The target is a Cys-tRNA(Pro)/Cys-tRNA(Cys) deacylase from Anaerolineae.

Target sequence: MTKLKTRAIRELDTKGIPYRILRQAHRARNAQEAAAERGVALRQVVKTLLVKRPDGKHLIALVRGDQRLSLKKLARLVGVKKLEMAPHADVPRITGYQIGAVAPFGLRRSGLPVYVDDHILAEERVSTSAGRHDAGLELATEDLIRAVGGQVADITES

Starting nanobody, numbered sequentially along the chain: QVQLVESGGGLVQAGGSLRLSCAASGFTSEILRMAWYRQAPGKEREWVAAIVVSKSDTRYADSVKGRFTISRDNAKNTVYLQMNSLKPEDTAVYYCNVLAQTPAGIYYSYWGQGTQVTVSA

Modelled complex:
């Protein structure tokens, strides 16, 4: 039995959450490539984004692959004047994953606030990174939401 | 007290139409998504359609796409499923589902008692 093991997969296993591993023939560099390699629609891909507050603390935003995070909407929700995407160097240090392979599970830093775009809820099943550039996960949308917790709101540009 | 009341089920011949309604009441949490599921005898419950409340985004299972339409009225508390071109394979108990969250970010999934749809050949 040759099972891919990442911190993300271990968290799902520990929580008893069913998932499928979607192996990719090639490294995906963005959500569109990930969708193509996994055989899912772009709207089913969930991007895990690291965001930085003015005080230097971080939070996680989950958005659909065909949408862009609205830092303005998120800042309003969080109650700060502005938010910025975290510098690239923060990503592996805070999340434990490399840029382009961030899973919303198994994050190195525990207790990061999570914000989830509500448009993700239209899909029955979604796909995230498995924590590697060559593998994704597929799971029920409600299982994703329960596993990550956090607050659901409209946080994308549209 | 939260209530979901489905109505509109019944017996119809293949090729016919039915419209299901689900009236949601008693919610103190923010409703995020409303959905329809169905369960035929001896089978697992199956997702049919969903509507995201904030922007009225809709999605459909492949088996019903083009025949079923989910919609919500402007009052935000009633969801509909218009079912056209019905087939015997659509025979099932249809359930309304509402996903809501508290201000603290706790999720609750609520289910109605279901309404029977029977499609005869």
């Amino acid at each position: 039995m040759t099972k891919l093991k990442t911190r993300a997969i271990r968290e799902l296993d520990t929580k008893g959450i069913p998932y499928r591993i979607l192996r990719q023939a090639h490294r995906a560099r963005n959500a569109q490539e990930a969708a193509a390699e996994r055989g899912v629609a772009l709207r089913q891909v969930v991007k895990t984004l690291l965001v930085k507050r003015p005080d230097g603390k971080h939070l996680i935003a989950l958005v659909r692959g065909d949408q862009r995070l609205s830092l303005k909407k998120l800042a309003r929700l969080v109650g700060v004047k502005k938010l910025e995407m975290a510098p690239h160097a923060d990503v592996p240090r805070i999340t434990g994953y490399q840029i382009g392979a961030v899973a919303p599970f198994g994050l190195r830093r525990s207790g990061l606030p999570v914000y989830v775009d509500d448009h993700i809820l239209a899909e029955e099943r979604v796909s995230t990174s498995a924590g590697r550039h060559d593998a994704g996960l597929e799971l029920a949308t409600e299982d994703l939401i329960r596993a990550v917790g956090g607050q659901v709101a409209d946080i994308t540009e549209s | 007290q939260v209530q979901l009341v489905e109505s509109g089920g019944g017996l119809v011949q293949a090729g016919g139409s039915l419209r299901l309604s689900c009236a949601a009441s008693g919610f103190t949490s923010e409703i995020l998504r409303m959905a329809w599921y169905r369960q035929a005898p001896g089978k697992e419950r199956e997702w049919v359609a969903a509507i995201v409340v904030s922007k009225s985004d809709t999605r459909y299972a492949d088996s019903v796409k083009g025949r079923f339409t989910i919609s919500r009225d402007n009052a935000k508390n009633t969801v509909y499923l218009q079912m056209n071109s019905l087939k015997p394979e659509d025979t099932a108990v249809y359930y309304c589902n509402v996903l809501a969250q508290t201000p603290a970010g706790i999720y609750y999934s609520y289910w109605g008692q279901g309404t029977q749809v029977t499609v005869s050949a």

Every structure and outcome here is computed rather than measured.

When R33H, R59K, G105P and Y107E are applied together, contact with the target should weaken drastically. No reliable pose emerges. In the template, the best design so far, binder Arg33 and Arg59 form salt bridges with target Glu142 and Glu123, Gly105 grazes target Gly150, and Tyr107 lies against target Ile145, Gly149 and Val152. With all four replaced, we cannot assign the blame.

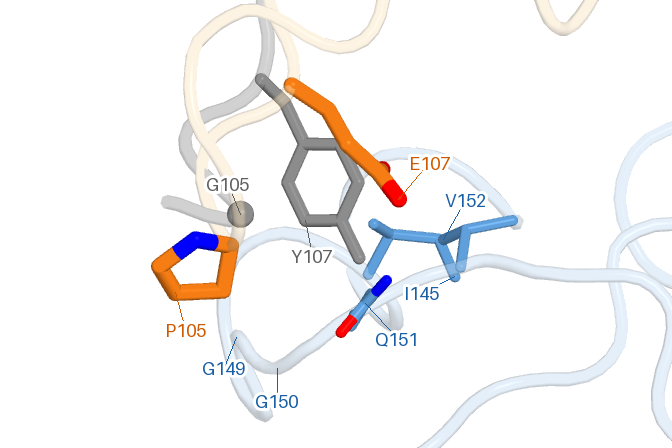
Y107E and G105P laid onto the template's pose near target Ile145 and Gly149 to Val152, with old side chains gray, new ones orange and target residues blue. Dashes in these pictures mark polar contacts in a single prediction; only those that persist from model to model count as bonds in the text.

The variant with R33K, in CDR1, has lower predicted affinity than the template. Lysine still touches target Leu121 but loses the salt bridge to Glu142. The charge is unchanged, so arginine's longer reach or broad guanidinium group probably matters.

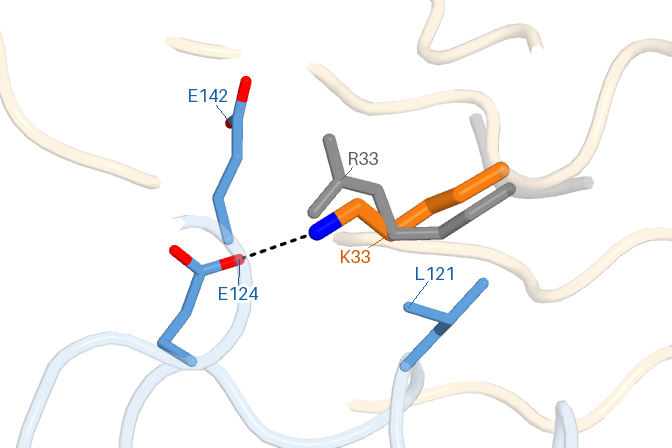
R33K with target Leu121, Glu124 and Glu142.

The predictions place K55P, L99K, G105N and Y107L together about level with the template. Binder Pro55 gives up lysine's salt bridge to target Asp154 but gains a backbone hydrogen bond to His119. Binder Lys99 leaves target Leu121 and pairs with Glu142, while Asn105 settles against target Gly150 and Gln151. Binder Leu107 keeps target Ile145 and trades tyrosine's bonds to Gly149 and Gly150 for a backbone bond to Arg146. Gains and losses may cancel, and the template stays.

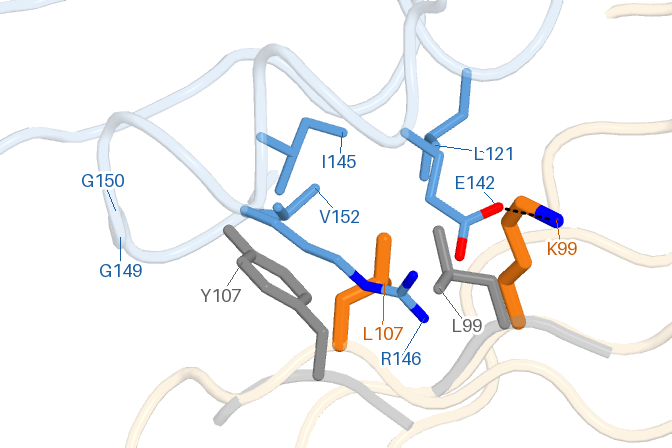
Y107L and L99K near target Leu121, Glu142, Ile145 and Arg146.

With R59M, L99N, G105R and Y107R, binding is expected to weaken sharply. The variant cannot be placed with confidence. It removes the binder's salt bridge to target Glu123, and puts polar or charged groups where Leu99 and Tyr107 covered target Leu121 and Ile145. Any of these could be costly.

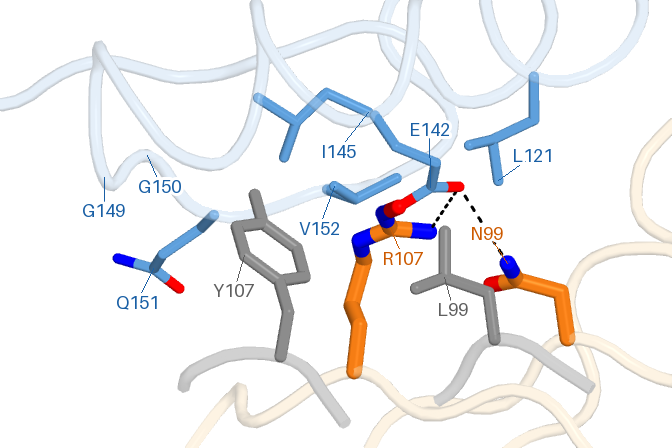
Y107R and L99N near target Leu121, Glu142 and Ile145.

The L99E variant, in CDR3, roughly matches the template in predicted affinity. Leucine rested on target Leu121 and Glu142, whereas glutamate brings a like charge close to Glu142. Meanwhile binder Arg33 and Tyr37 gain polar contacts with target Glu124, which may compensate. Position 99 looks tolerant, but the edit is not kept.

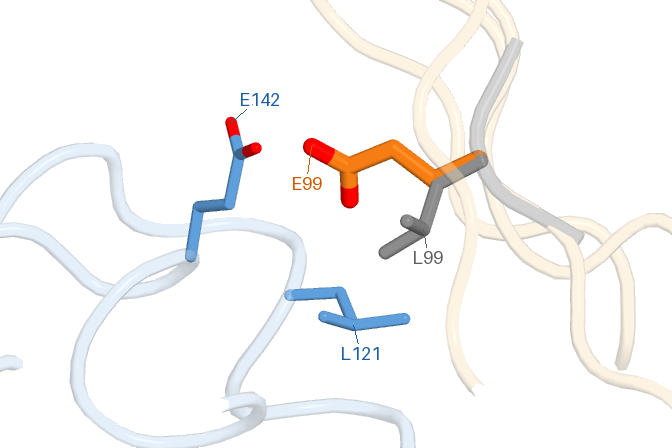
L99E with target Leu121 and Glu142.

The combination V52N, R59W, Q101N and Y107N is computed to fall far below the template. There is no trustworthy pose to inspect. Binder Val52 had nestled against target Asp118, Leu121 and Ala122, and Gln101 had reached the backbone of target Val152. Changing both along with Arg59 and Tyr107 disturbs too much to single out a cause.

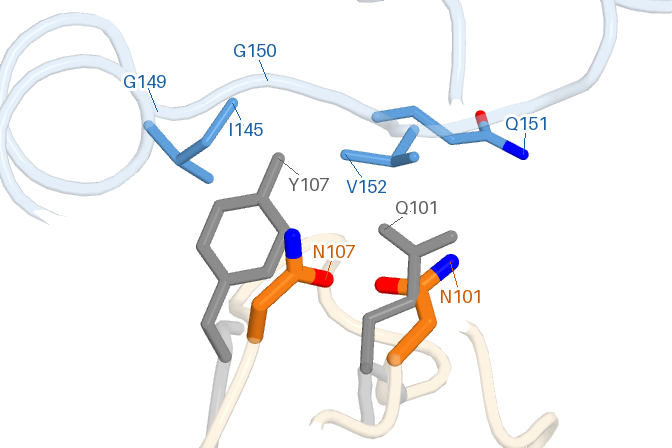
Y107N and Q101N laid onto the template's pose near target Ile145, Gly149 and Val152.

When G105T is applied in CDR3, contact with the target should stay about as strong. Where glycine only brushed target Gly150, threonine lies against Gly150 and Gln151 and hydrogen-bonds to the backbone of Gly149. The extra contacts bring no clear benefit, so glycine stays.

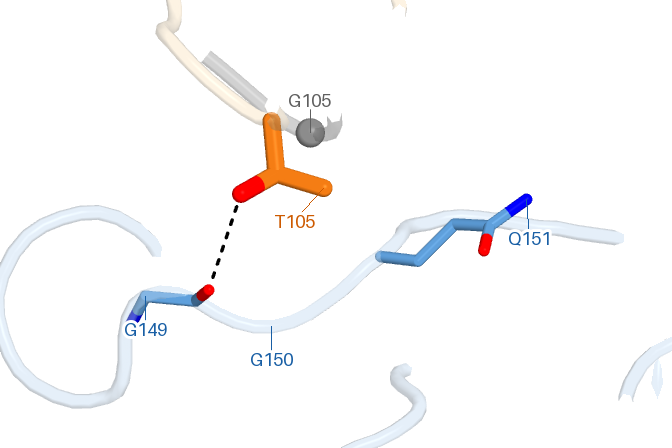
G105T with target Gly149, Gly150 and Gln151.

With V52I, in CDR2, predicted affinity drops relative to the template. Isoleucine touches the same target residues as valine, Asp118, Leu121 and Ala122, so the contacts do not explain the loss. Perhaps the space is too snug for another carbon.

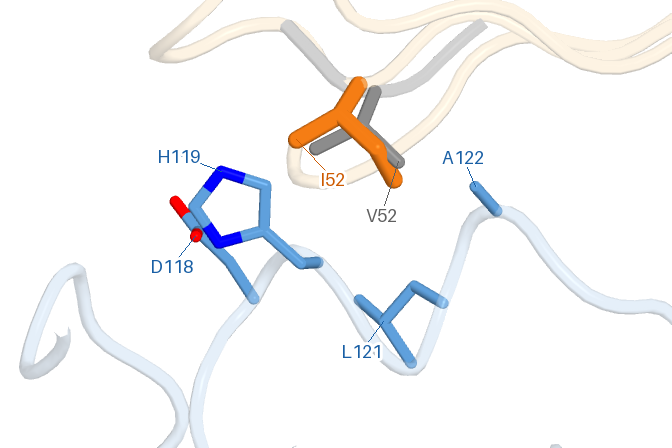
V52I with target Asp118, His119, Leu121 and Ala122.

Modelling puts R33Y far below the template. No dependable pose remains. A rigid, neutral ring presumably cannot imitate arginine, which lies along target Leu121 and presents its charged tip to Glu142.

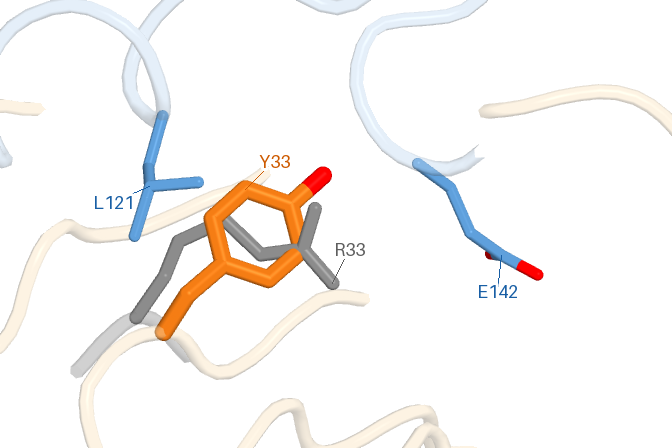
R33Y with target Leu121 and Glu142.

Applying N97V, at the base of CDR3, should weaken binding severely. The prediction no longer settles on a pose, although binder Asn97 had no steady contact with the target. The contacts offer no explanation, but asparagine may help position the loop or its neighbours.

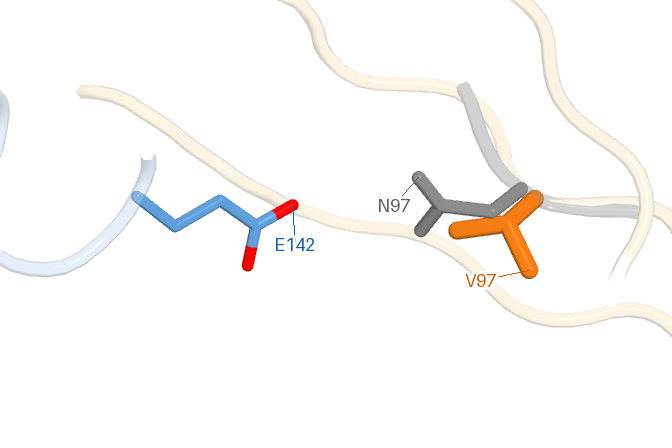
N97V with target Glu142.

The E30R variant, in CDR1, has higher predicted affinity than the template. Glutamate made no lasting contact, whereas arginine hydrogen-bonds to the backbone of target Val152. Binder Gln101 shifts its own bond from target Val152 to Gly150, and binder Leu99 picks up target Ile145. A long hydrogen-bond donor seems to suit this stretch of backbone, and reversing the charge may help on a largely acidic surface. This variant becomes the template.

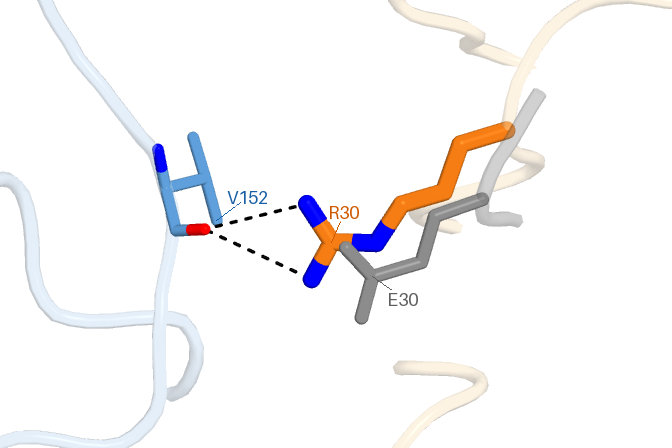
E30R with target Val152.

The computed ranking places K55S, in CDR2, above the template. Lysine touched target His119 and formed a salt bridge with Asp154, but it also sat near the target's positively charged Lys73. Serine only skims target Asp118 and His119. Relief from that repulsion, or from confining a long side chain, may outweigh the lost bridge. Ser55 is carried forward.

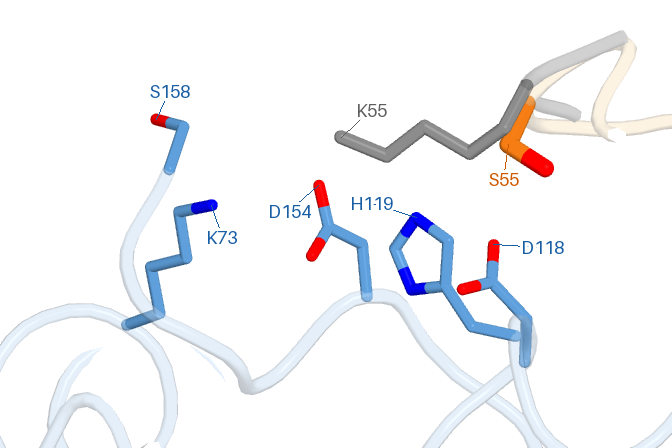
K55S with target Lys73, Asp118, His119 and Asp154.

When G105N is applied alone, contact with the target should weaken. Glycine has no steady contact in this template. Asparagine reaches target Gln151, but binder Leu99 loses target Ile145. The loop may shift to accommodate it, and once again an added contact here brings no gain.

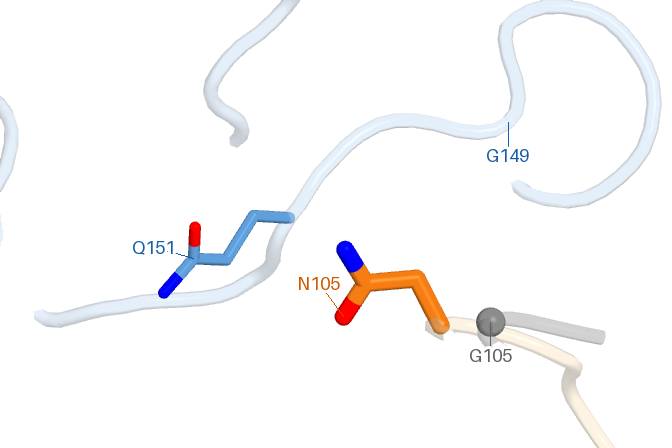
G105N with target Gly149 and Gln151.

The S54R variant, in CDR2, shows increased predicted affinity over the template. Serine offered a hydrogen bond to target Asp118, while arginine lies against both Asp118 and Asp154 and forms salt bridges with them. Binder Gln101 also regains the backbone of target Val152. A guanidinium group can serve neighbouring carboxylates at once, which probably explains the gain. Arg54 joins Arg30 and Ser55 in the template.

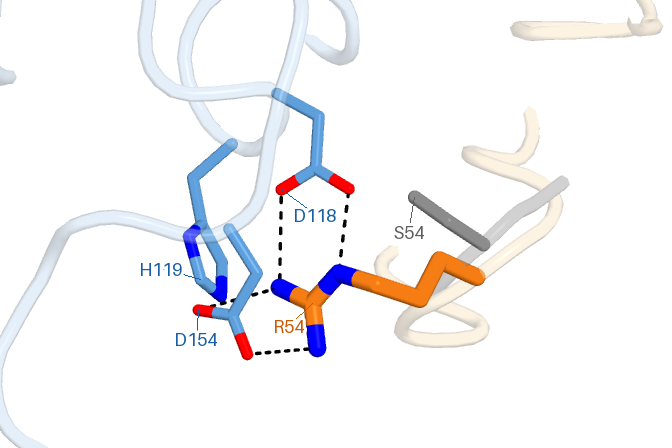
S54R with target Asp118, His119 and Asp154.

Y107I, in CDR3, is predicted to stand about level with the template. Tyrosine touched target Ile145, Arg146, Gly149 and Val152, with hydrogen bonds to Arg146 and Gly149. Isoleucine keeps only Ile145, and binder Arg33 also loses its bridge to target Glu142. That so much can go suggests that covering Ile145 is the main job of position 107, and that arginine matters at 33 for more than that bridge. The template is unchanged.

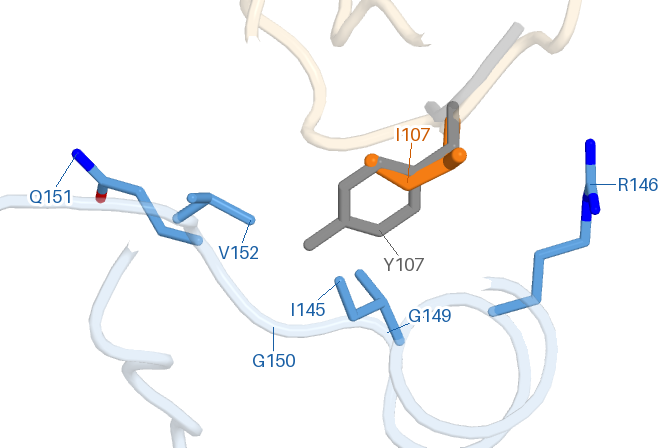
Y107I with target Ile145, Arg146, Gly149 and Val152.

With R33I, binding is expected to weaken greatly. The complex has no convincing pose. Isoleucine might seem a natural partner for target Leu121, but it is short, branched and uncharged. Together with the lysine and tyrosine variants, this suggests that the site needs arginine's combination of length, shape and charge.

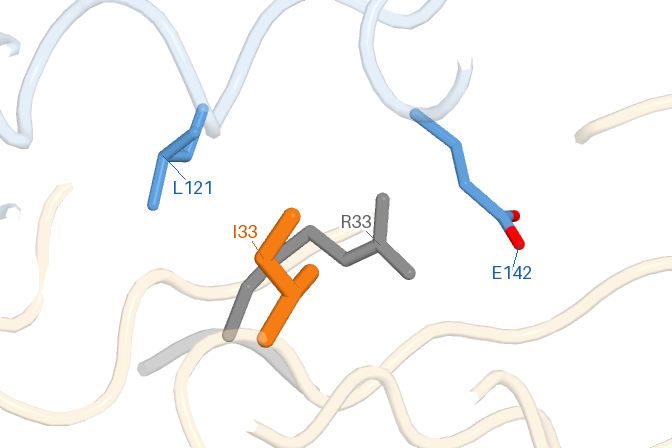
R33I with target Leu121 and Glu142.

The R54K variant has reduced predicted affinity relative to the template. Lysine merely grazes target Asp118 and forms neither of arginine's salt bridges, and binder Gln101 lets go of target Val152. Its single ammonium group apparently cannot span the two aspartates, so Arg54 stays.

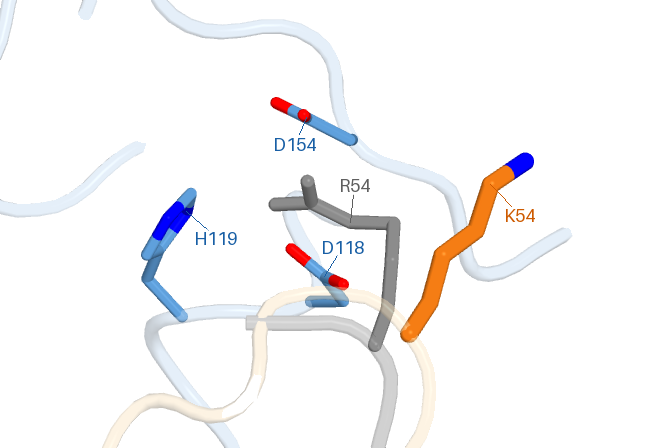
R54K with target Asp118, His119 and Asp154.

Taken together, L32I, D57L, G105N and Y107L are computed to rank above the template. Binder Ile32, in CDR1, keeps leucine's contacts with target Leu121 and Val152. In CDR2, Leu57 exchanges aspartate's salt bridge to target Arg64 for a place against His119 and Ala122. Binder Asn105 meets target Gly150 and Gln151, while Leu107 lies on target Glu142 and Ile145 and keeps the backbone bond to Arg146. Binder Arg33 loses its bridge to target Glu142, and Leu99 leaves target Leu121 and Ile145. The new nonpolar contact at 57 could help, but no edit can be credited alone, and G105N by itself was unfavorable on an earlier template. All four are kept.

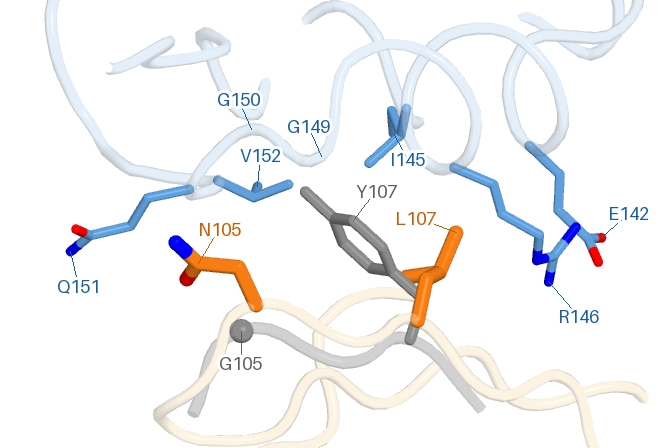
Y107L and G105N near target Glu142, Ile145, Arg146, Gly150 and Gln151.

This last variant is the best of the run, with a confidently predicted interface and a computed ranking far above the start. It carries E30R, L32I, S54R, K55S, D57L, G105N and Y107L.

Final sequence: QVQLVESGGGLVQAGGSLRLSCAASGFTSRIIRMAWYRQAPGKEREWVAAIVVRSSLTRYADSVKGRFTISRDNAKNTVYLQMNSLKPEDTAVYYCNVLAQTPANILYSYWGQGTQVTVSA

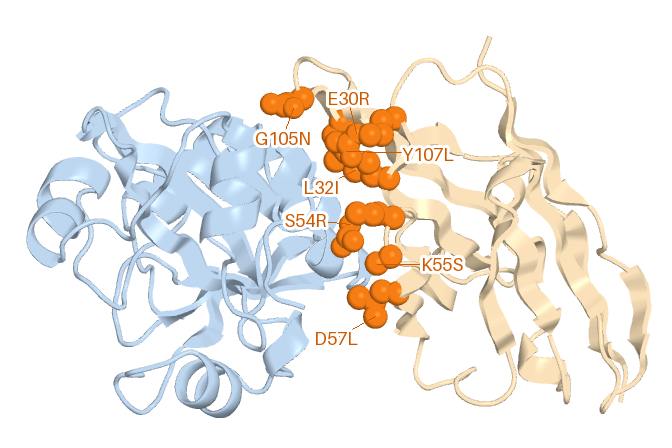
The final complex, with the target pale blue, the binder pale orange and side chains that differ from the start as orange spheres.

For this target, the predictions favor a nonpolar centre with well-placed arginines. Target Leu121, Ala122, Ile145 and Val152 provide the centre, met by leucine or isoleucine at binder position 32, valine at 52, and tyrosine or an aliphatic residue at 107. Leucine at 57 extends that cover in the best design. Arginine is favored at binder position 33 beside target Leu121, at 54 between target Asp118 and Asp154, and at 30 against the backbone of target Val152. Position 55 does better with a small, neutral serine than with lysine.

Binder Trp47, Arg59 and Gln101 keep contacts with target Glu124, Glu123 and Val152 respectively, though none was tested alone. Position 99 tolerates charge, and a side chain at 105 shows no benefit by itself. The predictions argue against replacing Arg33, substituting lysine for Arg54, enlarging Val52 to isoleucine, or putting valine in place of Asn97, even though that asparagine makes no steady contact with the target.